The starting design was a 119-residue nanobody modelled against the flagellar protein FliT from a Rhodocyclaceae bacterium, possibly a single domain of it.

Target sequence: MSAPAAVTQHYTQLAEQLEALAEASAQGDLERMQTLQSAHEATLQRIQRTPTATPSPQLATLIRRALDAIGAAAPHIERLQRDAQEEMAGARNQRKVSQSYR

Starting nanobody: QVKLQESGGGLVQPGGSLRLSCASSVPFSTFLLAGWYRQAPGKQRELVAGISIDGVTYYADSVKGRFTISRDDAKNTVFLQMNSLTTEDTAVYYCNAYYFTRSGASTYWGQGTQVTVSS

The two are predicted to dock like this:
Amino acid sequence: MSAPAAVTQHYTQLAEQLEALAEASAQGDLERMQTLQSAHEATLQRIQRTPTATPSPQLATLIRRALDAIGAAAPHIERLQRDAQEEMAGARNQRKVSQSYR
Amino acid sequence: QVKLQESGGGLVQPGGSLRLSCASSVPFSTFLLAGWYRQAPGKQRELVAGISIDGVTYYADSVKGRFTISRDDAKNTVFLQMNSLTTEDTAVYYCNAYYFTRSGASTYWGQGTQVTVSS
């Protein structure tokens, strides 16, 4: 496979994975998000190993798709992280009260 | 922890120019993608321009030919040069970067910089 075709394929995988991540994060599907993280790492490694891409309308479209997906996913990821931190803080406070029985 | 900081916004007359900067607390060579977004009052946030780790760029139709995104890895900064500004470019501009670590993928937003185009 030529380098330009390989680069296009890798960015296609990236965009699709980020779009799936946006959907999973909106639904709060943490298990799905974790699965996508593993696949995403492999795709990142392929992009980093591939020679510098020549600009093309196809790549510009894939960059737009990826960035749109990131923009859509980001608020949901931030909400899920905040909710997890609040839950851990609540559990820590409840655990401190419960452990007072020494 | 990744931090992004936008700067370079301000008040400018129609037809004027501004250069926005997005400085990162970590090397931009670790970001797969970075983008500039904008949000005007009462409107949804929209992607304005993007750039990949390989330097592949994207521009929204509304800004093509007027805006230029670039990156300077030595300065850990992504720039948005904005020329021929109109009142419709008035918005808060946000930098976003997509960062990938062994613990997972993360997105980071700056706090935004106001651009106001007014006569």

Residues are numbered sequentially along each chain, without an antibody numbering scheme. All structures and binding outcomes here come from computation, and none from experiment.

The nanobody lay across a largely hydrophobic face of the target's helices. In CDR1, its L32 and L33 covered target L14, L44, I63, A66, L67 and I70. In CDR2, S52 met target Y11, while V56 and Y58 lay along the helix bearing target L59 to R64. In CDR3, Y98 and F100 gathered around target H40. Framework residues Y37, L47 and W109 reached target R64, L67, G71 and A74.

## Design 1

The edits were A34->Y/D54->N/V56->G. Binder A34 had grazed target L67, D54 had sat loosely near target Y11, I47, T52 and A53, and V56 had packed against target L59 and I63.

The predicted effect was positive, and this became the working design. N54 hydrogen-bonded to target Y11 and the backbone of I47, T50 and A53, while Y34 and G56 made only light contact. An amide can donate hydrogen bonds to backbone carbonyls, which a charged aspartate cannot, so N54 was the likeliest contributor, though it was not tested alone.

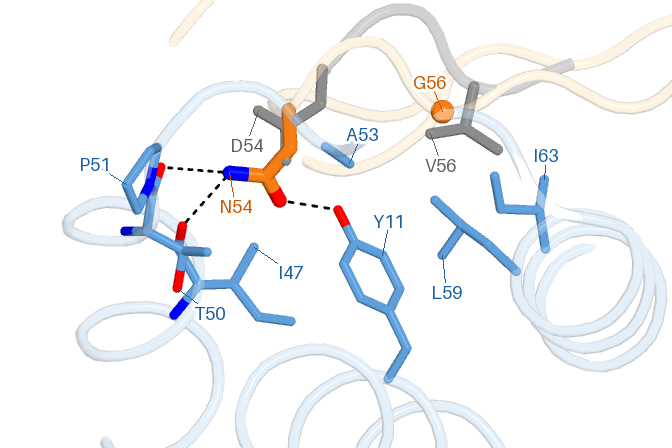
D54->N and V56->G near target Y11, I47, T50, A53, L59 and I63, with old side chains gray, new ones orange and target residues blue. In every panel, a dashed line is a polar contact in that particular model; the text follows the consensus of the predictions, so the two can differ.

## Design 2

Next came L32->I/A105->S. Binder L32 had rested on target L14 and L44, and A105 had brushed target L21 and I77.

Predicted affinity increased, and both edits were carried forward. I32 packed against target L44, I47 and Q48, and the S105 hydroxyl hydrogen-bonded to target Q37. Either the reshaped hydrophobic contact or the new polar one could have been responsible.

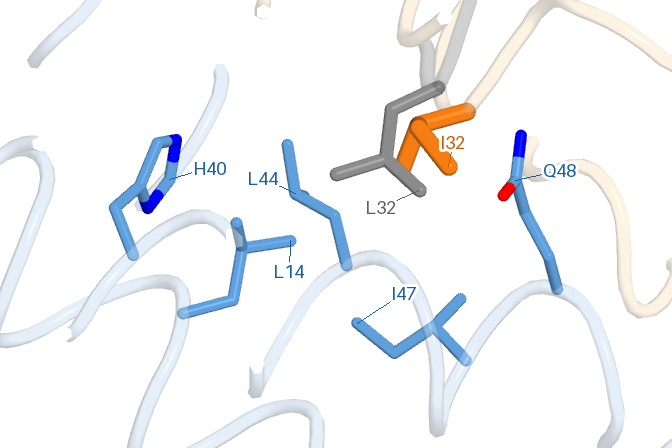
L32->I beside target L14, L44, I47 and Q48.

## Design 3

This design combined S29->N/T57->N/Y58->H/N96->G. Of the original residues, only Y58 had packed firmly, on target A60, I63 and R64. S29 had skimmed target Q48, T57 target A60 and I63, and N96 target L67 and I70.

It was expected to be a weaker binder and was set aside. H58 no longer packed on target I63, and binder F100 lost a backbone hydrogen bond to target Q48. The smaller, more polar ring may have covered the helix less well, but the other edits could also have mattered.

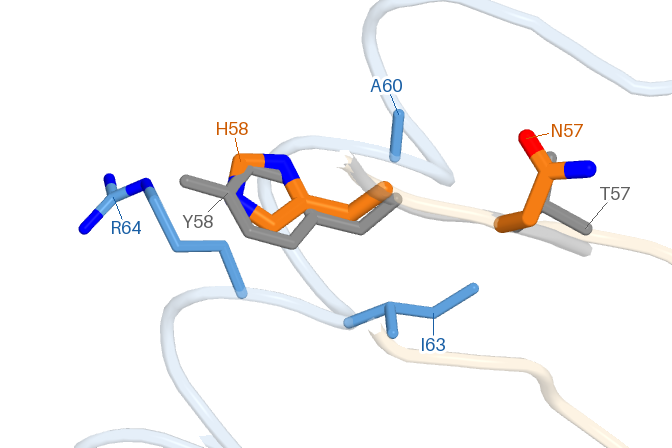
Y58->H and T57->N facing target A60, I63 and R64.

## Design 4

In Y34->S/T57->V/Y58->S, binder Y58 again gave up its place on target A60, I63 and R64. Y34 had been marginal at target L67, as had T57 at target A60 and I63.

The result was a predicted loss. S58 kept its neighbours and hydrogen-bonded to the backbone of target A60, and binder D61 formed a salt bridge with target R64. However, binder K64 came close to that same positive charge, and hydrogen bonds to target Q37 and Q48 disappeared. The new polar contacts apparently did not compensate.

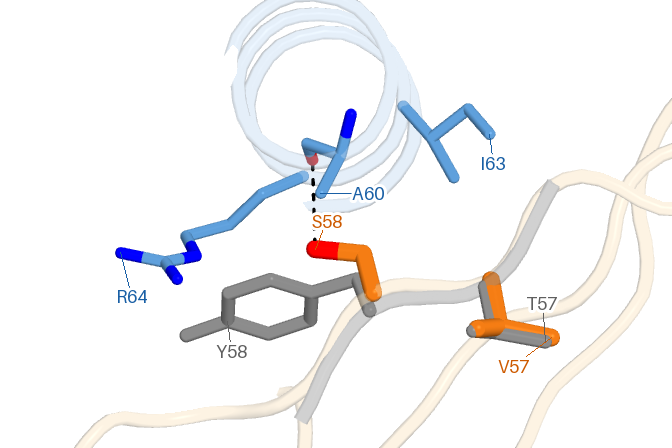
Y58->S and T57->V alongside target A60, I63 and R64.

## Design 5

R102->P/T107->S altered CDR3, where R102 had made no lasting target contact and T107 had just reached target I70.

Predicted affinity was essentially unchanged, so the working design stayed. P102 and S107 mirrored the old contacts, although binder F100 lost its backbone hydrogen bond to target Q48.

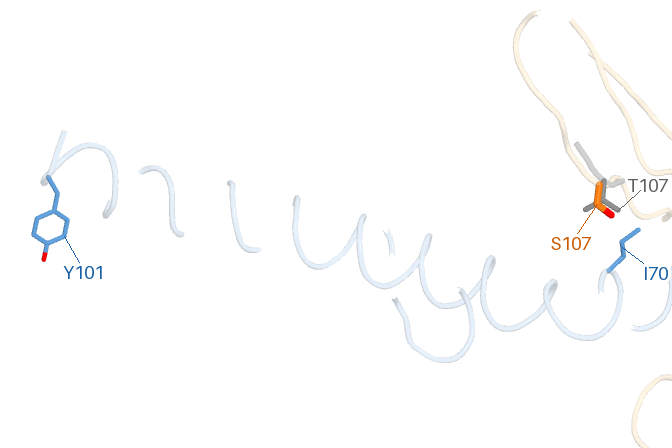
T107->S near target I70 and Y101.

## Design 6

R102->P was then made alone, replacing the same non-contacting binder arginine.

This edit was predicted to impair binding. P102 also stayed off the target, and the bond from binder F100 to target Q48 vanished again. Proline restricts the backbone and may have bent the loop unfavorably. The comparison with design 5 suggested that T107->S had offset this cost.

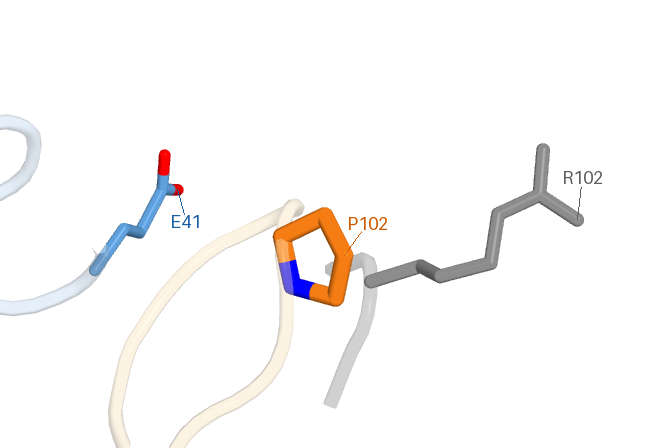
R102->P near target E41, with the old binder laid onto the new pose.

## Design 7

CDR3 received T101->S/S103->D/S106->G/T107->S. Binder T101 and S103 had lacked steady contacts, while S106 and T107 had lightly touched target Y101 and I70, respectively.

A predicted gain made this the working design. The contacts stayed as they were and did not explain it. T107->S may have helped, as designs 5 and 6 hinted, but all four edits went forward together.

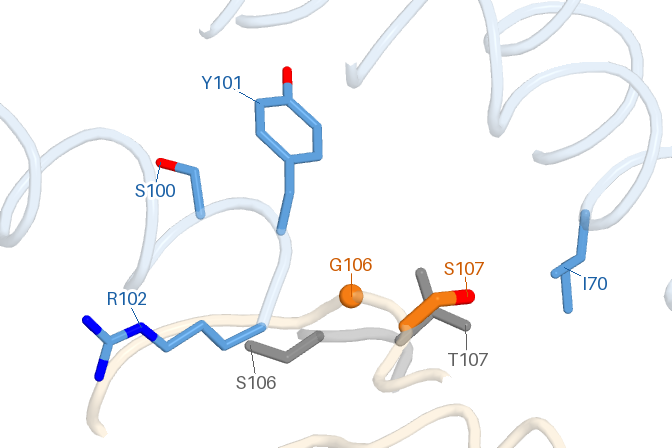
T107->S and S106->G near target I70, S100, Y101 and R102.

## Design 8

G104->L added bulk to a CDR3 glycine that had grazed target E41.

Predicted affinity decreased. L104 found no stable partner on the target. The loop may have needed glycine's backbone freedom, or the leucine may simply have been left exposed.

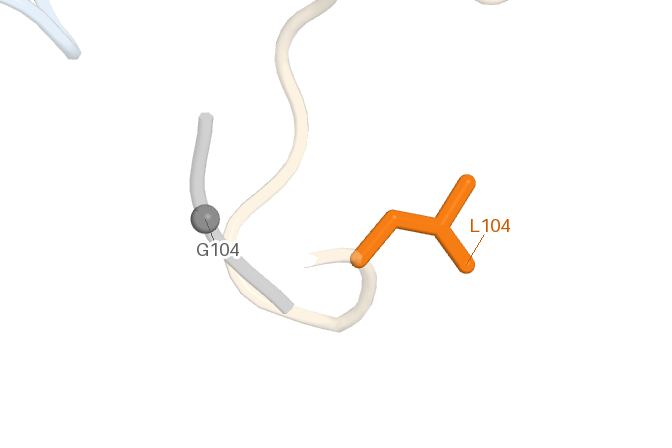
G104->L, with the old binder laid onto the new pose and no target residue close enough to draw.

## Design 9

S29->L replaced a CDR1 serine that had been in slight contact with target Q48.

The edit was predicted to improve binding and joined the working design. L29 itself made no steady contact, but neighbouring binder T30 now hydrogen-bonded to and packed against target Q48, which binder I32 released. The benefit was probably indirect, through a repositioned CDR1.

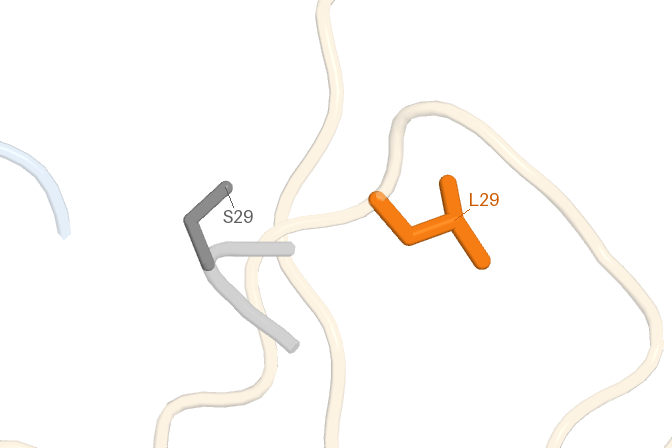
S29->L, with the old binder laid onto the new pose and no target residue within drawing range.

## Design 10

The edits were Y34->L/Y98->K. Binder Y34 had only brushed target L67, whereas Y98 had packed among target L18, H40, L44 and I70 and hydrogen-bonded to H40.

The predicted effect was strongly negative, and the complex could not be modelled with confidence. Putting a charged lysine into that mostly hydrophobic site was a plausible cause, although Y34->L could have contributed.

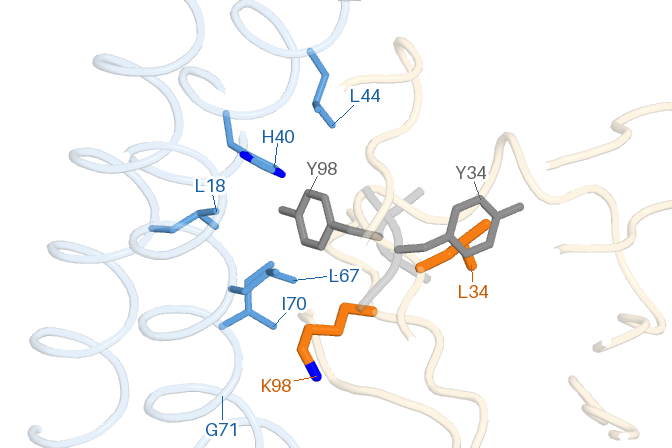
Y98->K and Y34->L with target L18, H40, L44, L67 and I70.

## Design 11

This design carried T30->H/N54->A/T57->M/Y98->W. Binder T30 had hydrogen-bonded to target Q48, N54 to target Y11 and the nearby backbone, and Y98 to target H40. T57 had been peripheral.

It was expected to be a much weaker binder. H30 left the target, and A54 bonded only through its own backbone, losing the links to target I47 and T50. W98 still packed but lacked the bond to target H40. Losing several polar anchors together probably explained the drop.

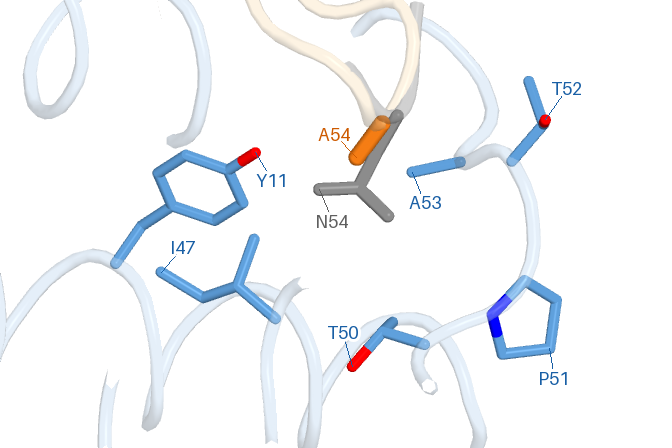
N54->A beside target Y11, I47, T50 and A53.

## Design 12

G50->R changed a CDR2 glycine that had lain in faint contact with target I63 and L67.

Predicted affinity fell sharply, and no reliable binding arrangement emerged. A long, charged side chain probably could not fit against this hydrophobic helix face. A residue with little contact can still matter by leaving room.

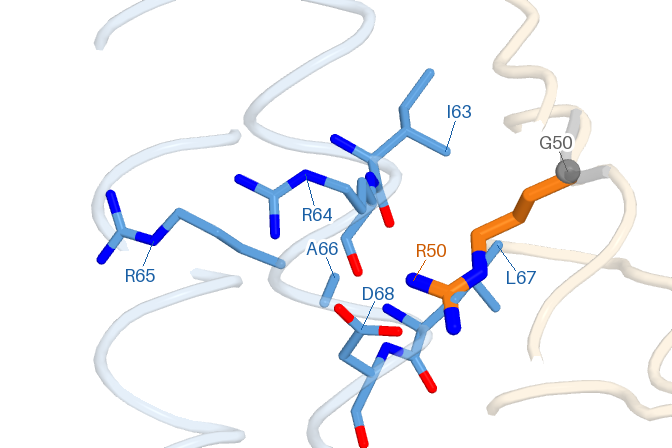
G50->R near target I63, R64 and L67, with the variant laid onto the earlier design's pose.

## Design 13

T30->R/I32->L/N54->E/F100->I spanned all three loops. Binder T30 had held target Q48, I32 had covered target L44 and I47, N54 had tied down the region around target Y11 and T50, and F100 had lain on target E41, L44 and Q45.

A large predicted loss followed. L32 preserved its packing, but R30 hardly reached target Q48 and I100 left target E41 and Q45. E54 kept a bond to target Y11 but none to the backbone, again suggesting that a carboxylate suited this site poorly, though the blame could not be divided.

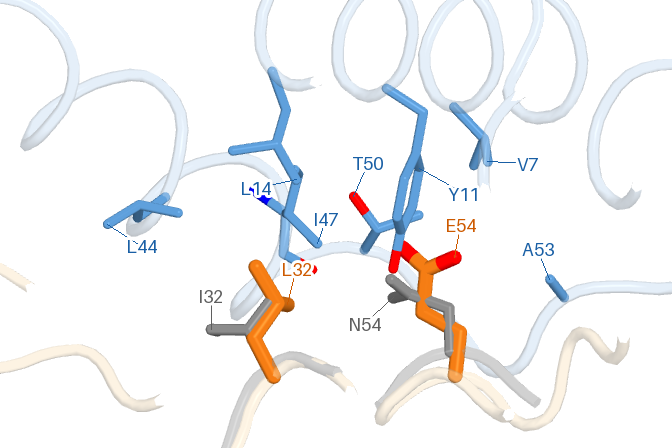
N54->E and I32->L among target Y11, L44, I47, T50 and A53.

## Design 14

I53->T edited a CDR2 residue that had lightly touched target Y11 and I47.

It was predicted to impair binding severely. T53 still grazed target I47 but no longer Y11, too small a change to account for the result. The isoleucine may have supported the loop that presented binder N54.

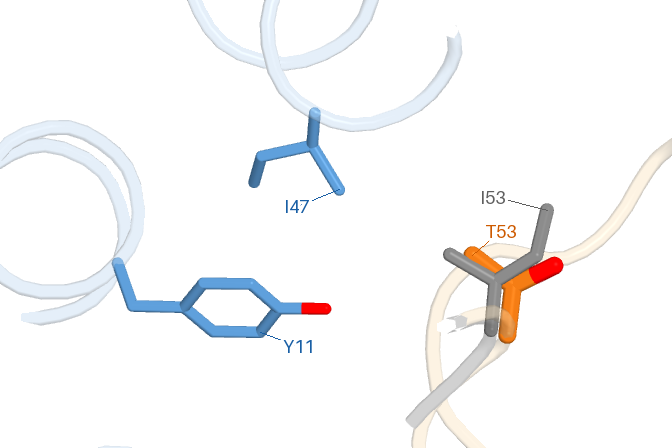
I53->T next to target Y11 and I47.

## Design 15

N54->D/Y58->I replaced the binder asparagine bonded to target Y11, I47, T50 and A53, and the tyrosine lying on target A60, I63 and R64.

Predicted affinity decreased greatly. D54 lost those hydrogen bonds and merely packed on target T52, while I58 contacted target A60 and L67. A new salt bridge between binder R45 and target E78 apparently could not make up for disturbing both CDR2 sites.

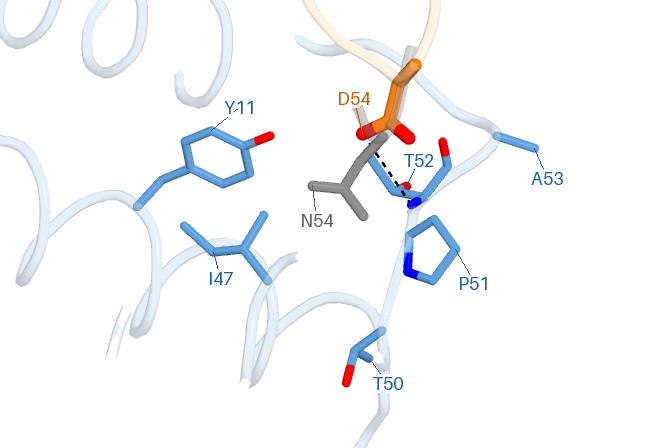
N54->D amid target Y11, I47, T50, T52 and A53.

## Design 16

Y58->G, made alone, removed the binder ring that had covered target A60, I63 and R64.

The predicted loss was large. G58 scarcely touched the helix, and binder L33 and T30 lost their hold on target I63 and Q48, respectively. The salt bridge from binder D61 to target R64 returned without rescuing the design. This isolated position 58 and suggested that the tyrosine's broad surface helped seat the nanobody.

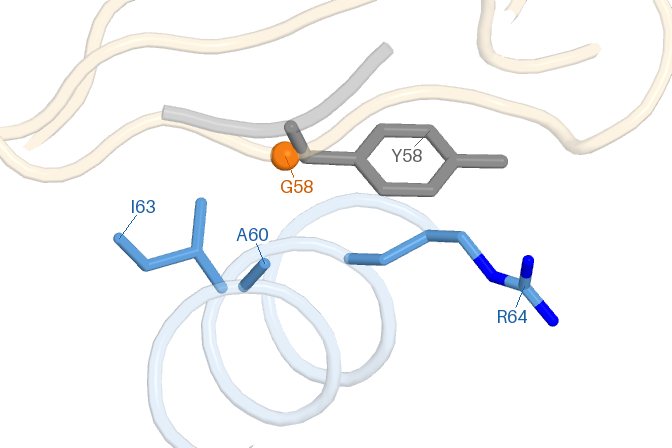
Y58->G opposite target A60, I63 and R64.

## Design 17

S105->Y exchanged the binder serine hydrogen-bonded to target Q37 for an aromatic residue.

The predicted effect was negative. Y105 packed on target L21, Q37 and H40 without that bond, and binder Y37 and W109 lost packing on target L67 and G71, respectively. The bulky ring may have nudged the framework out of position.

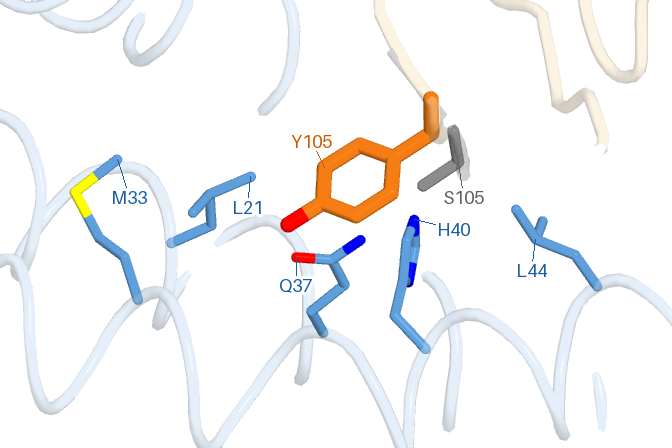
S105->Y near target L21, Q37 and H40.

## What the target favors

Design 9 was the best overall, with a confidently modelled interface and a large predicted gain over the start. It carried S29->L/L32->I/A34->Y/D54->N/V56->G/T101->S/S103->D/A105->S/S106->G/T107->S.

Final nanobody: QVKLQESGGGLVQPGGSLRLSCASSVPFLTFILYGWYRQAPGKQRELVAGISINGGTYYADSVKGRFTISRDDAKNTVFLQMNSLTTEDTAVYYCNAYYFSRDGSGSYWGQGTQVTVSS

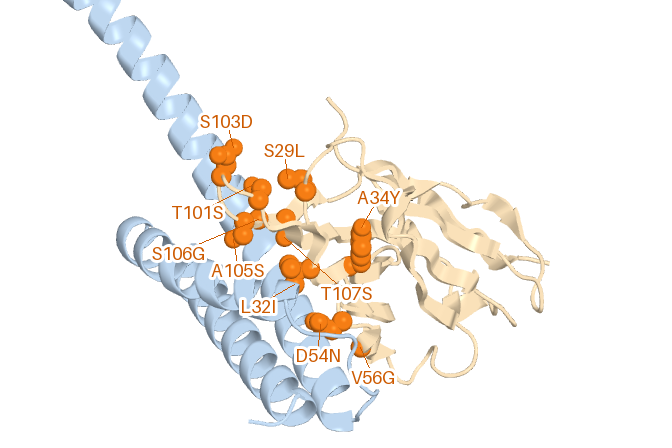
The whole final complex, with the target pale blue, the binder pale orange and side chains that differ from the start as orange spheres.

The predictions favored hydrophobic coverage of the helices, edged with well-placed hydrogen bonds. Binder I32 and L33 covered target L44, I47, I63 and L67, supported by framework Y37, L47 and W109. Aromatic rings suited binder position 58, over target A60, I63 and R64, and positions 98 and 100, around target H40 and L44. The evidence was firmest for Y58, since the other two changed only alongside further edits.

At the edges, the predictions favored compact, neutral polar side chains: binder N54 for target Y11 and the adjacent backbone, S52 for Y11, T30 for Q48 and S105 for Q37. Binder L29, I53 and G104 appeared to help indirectly. The changes to avoid were bulk at binder positions 50, 104 and 105, proline at 102, threonine at 53, loss of the tyrosine at 58 and, less certainly, an acid at 54 or lysine at 98.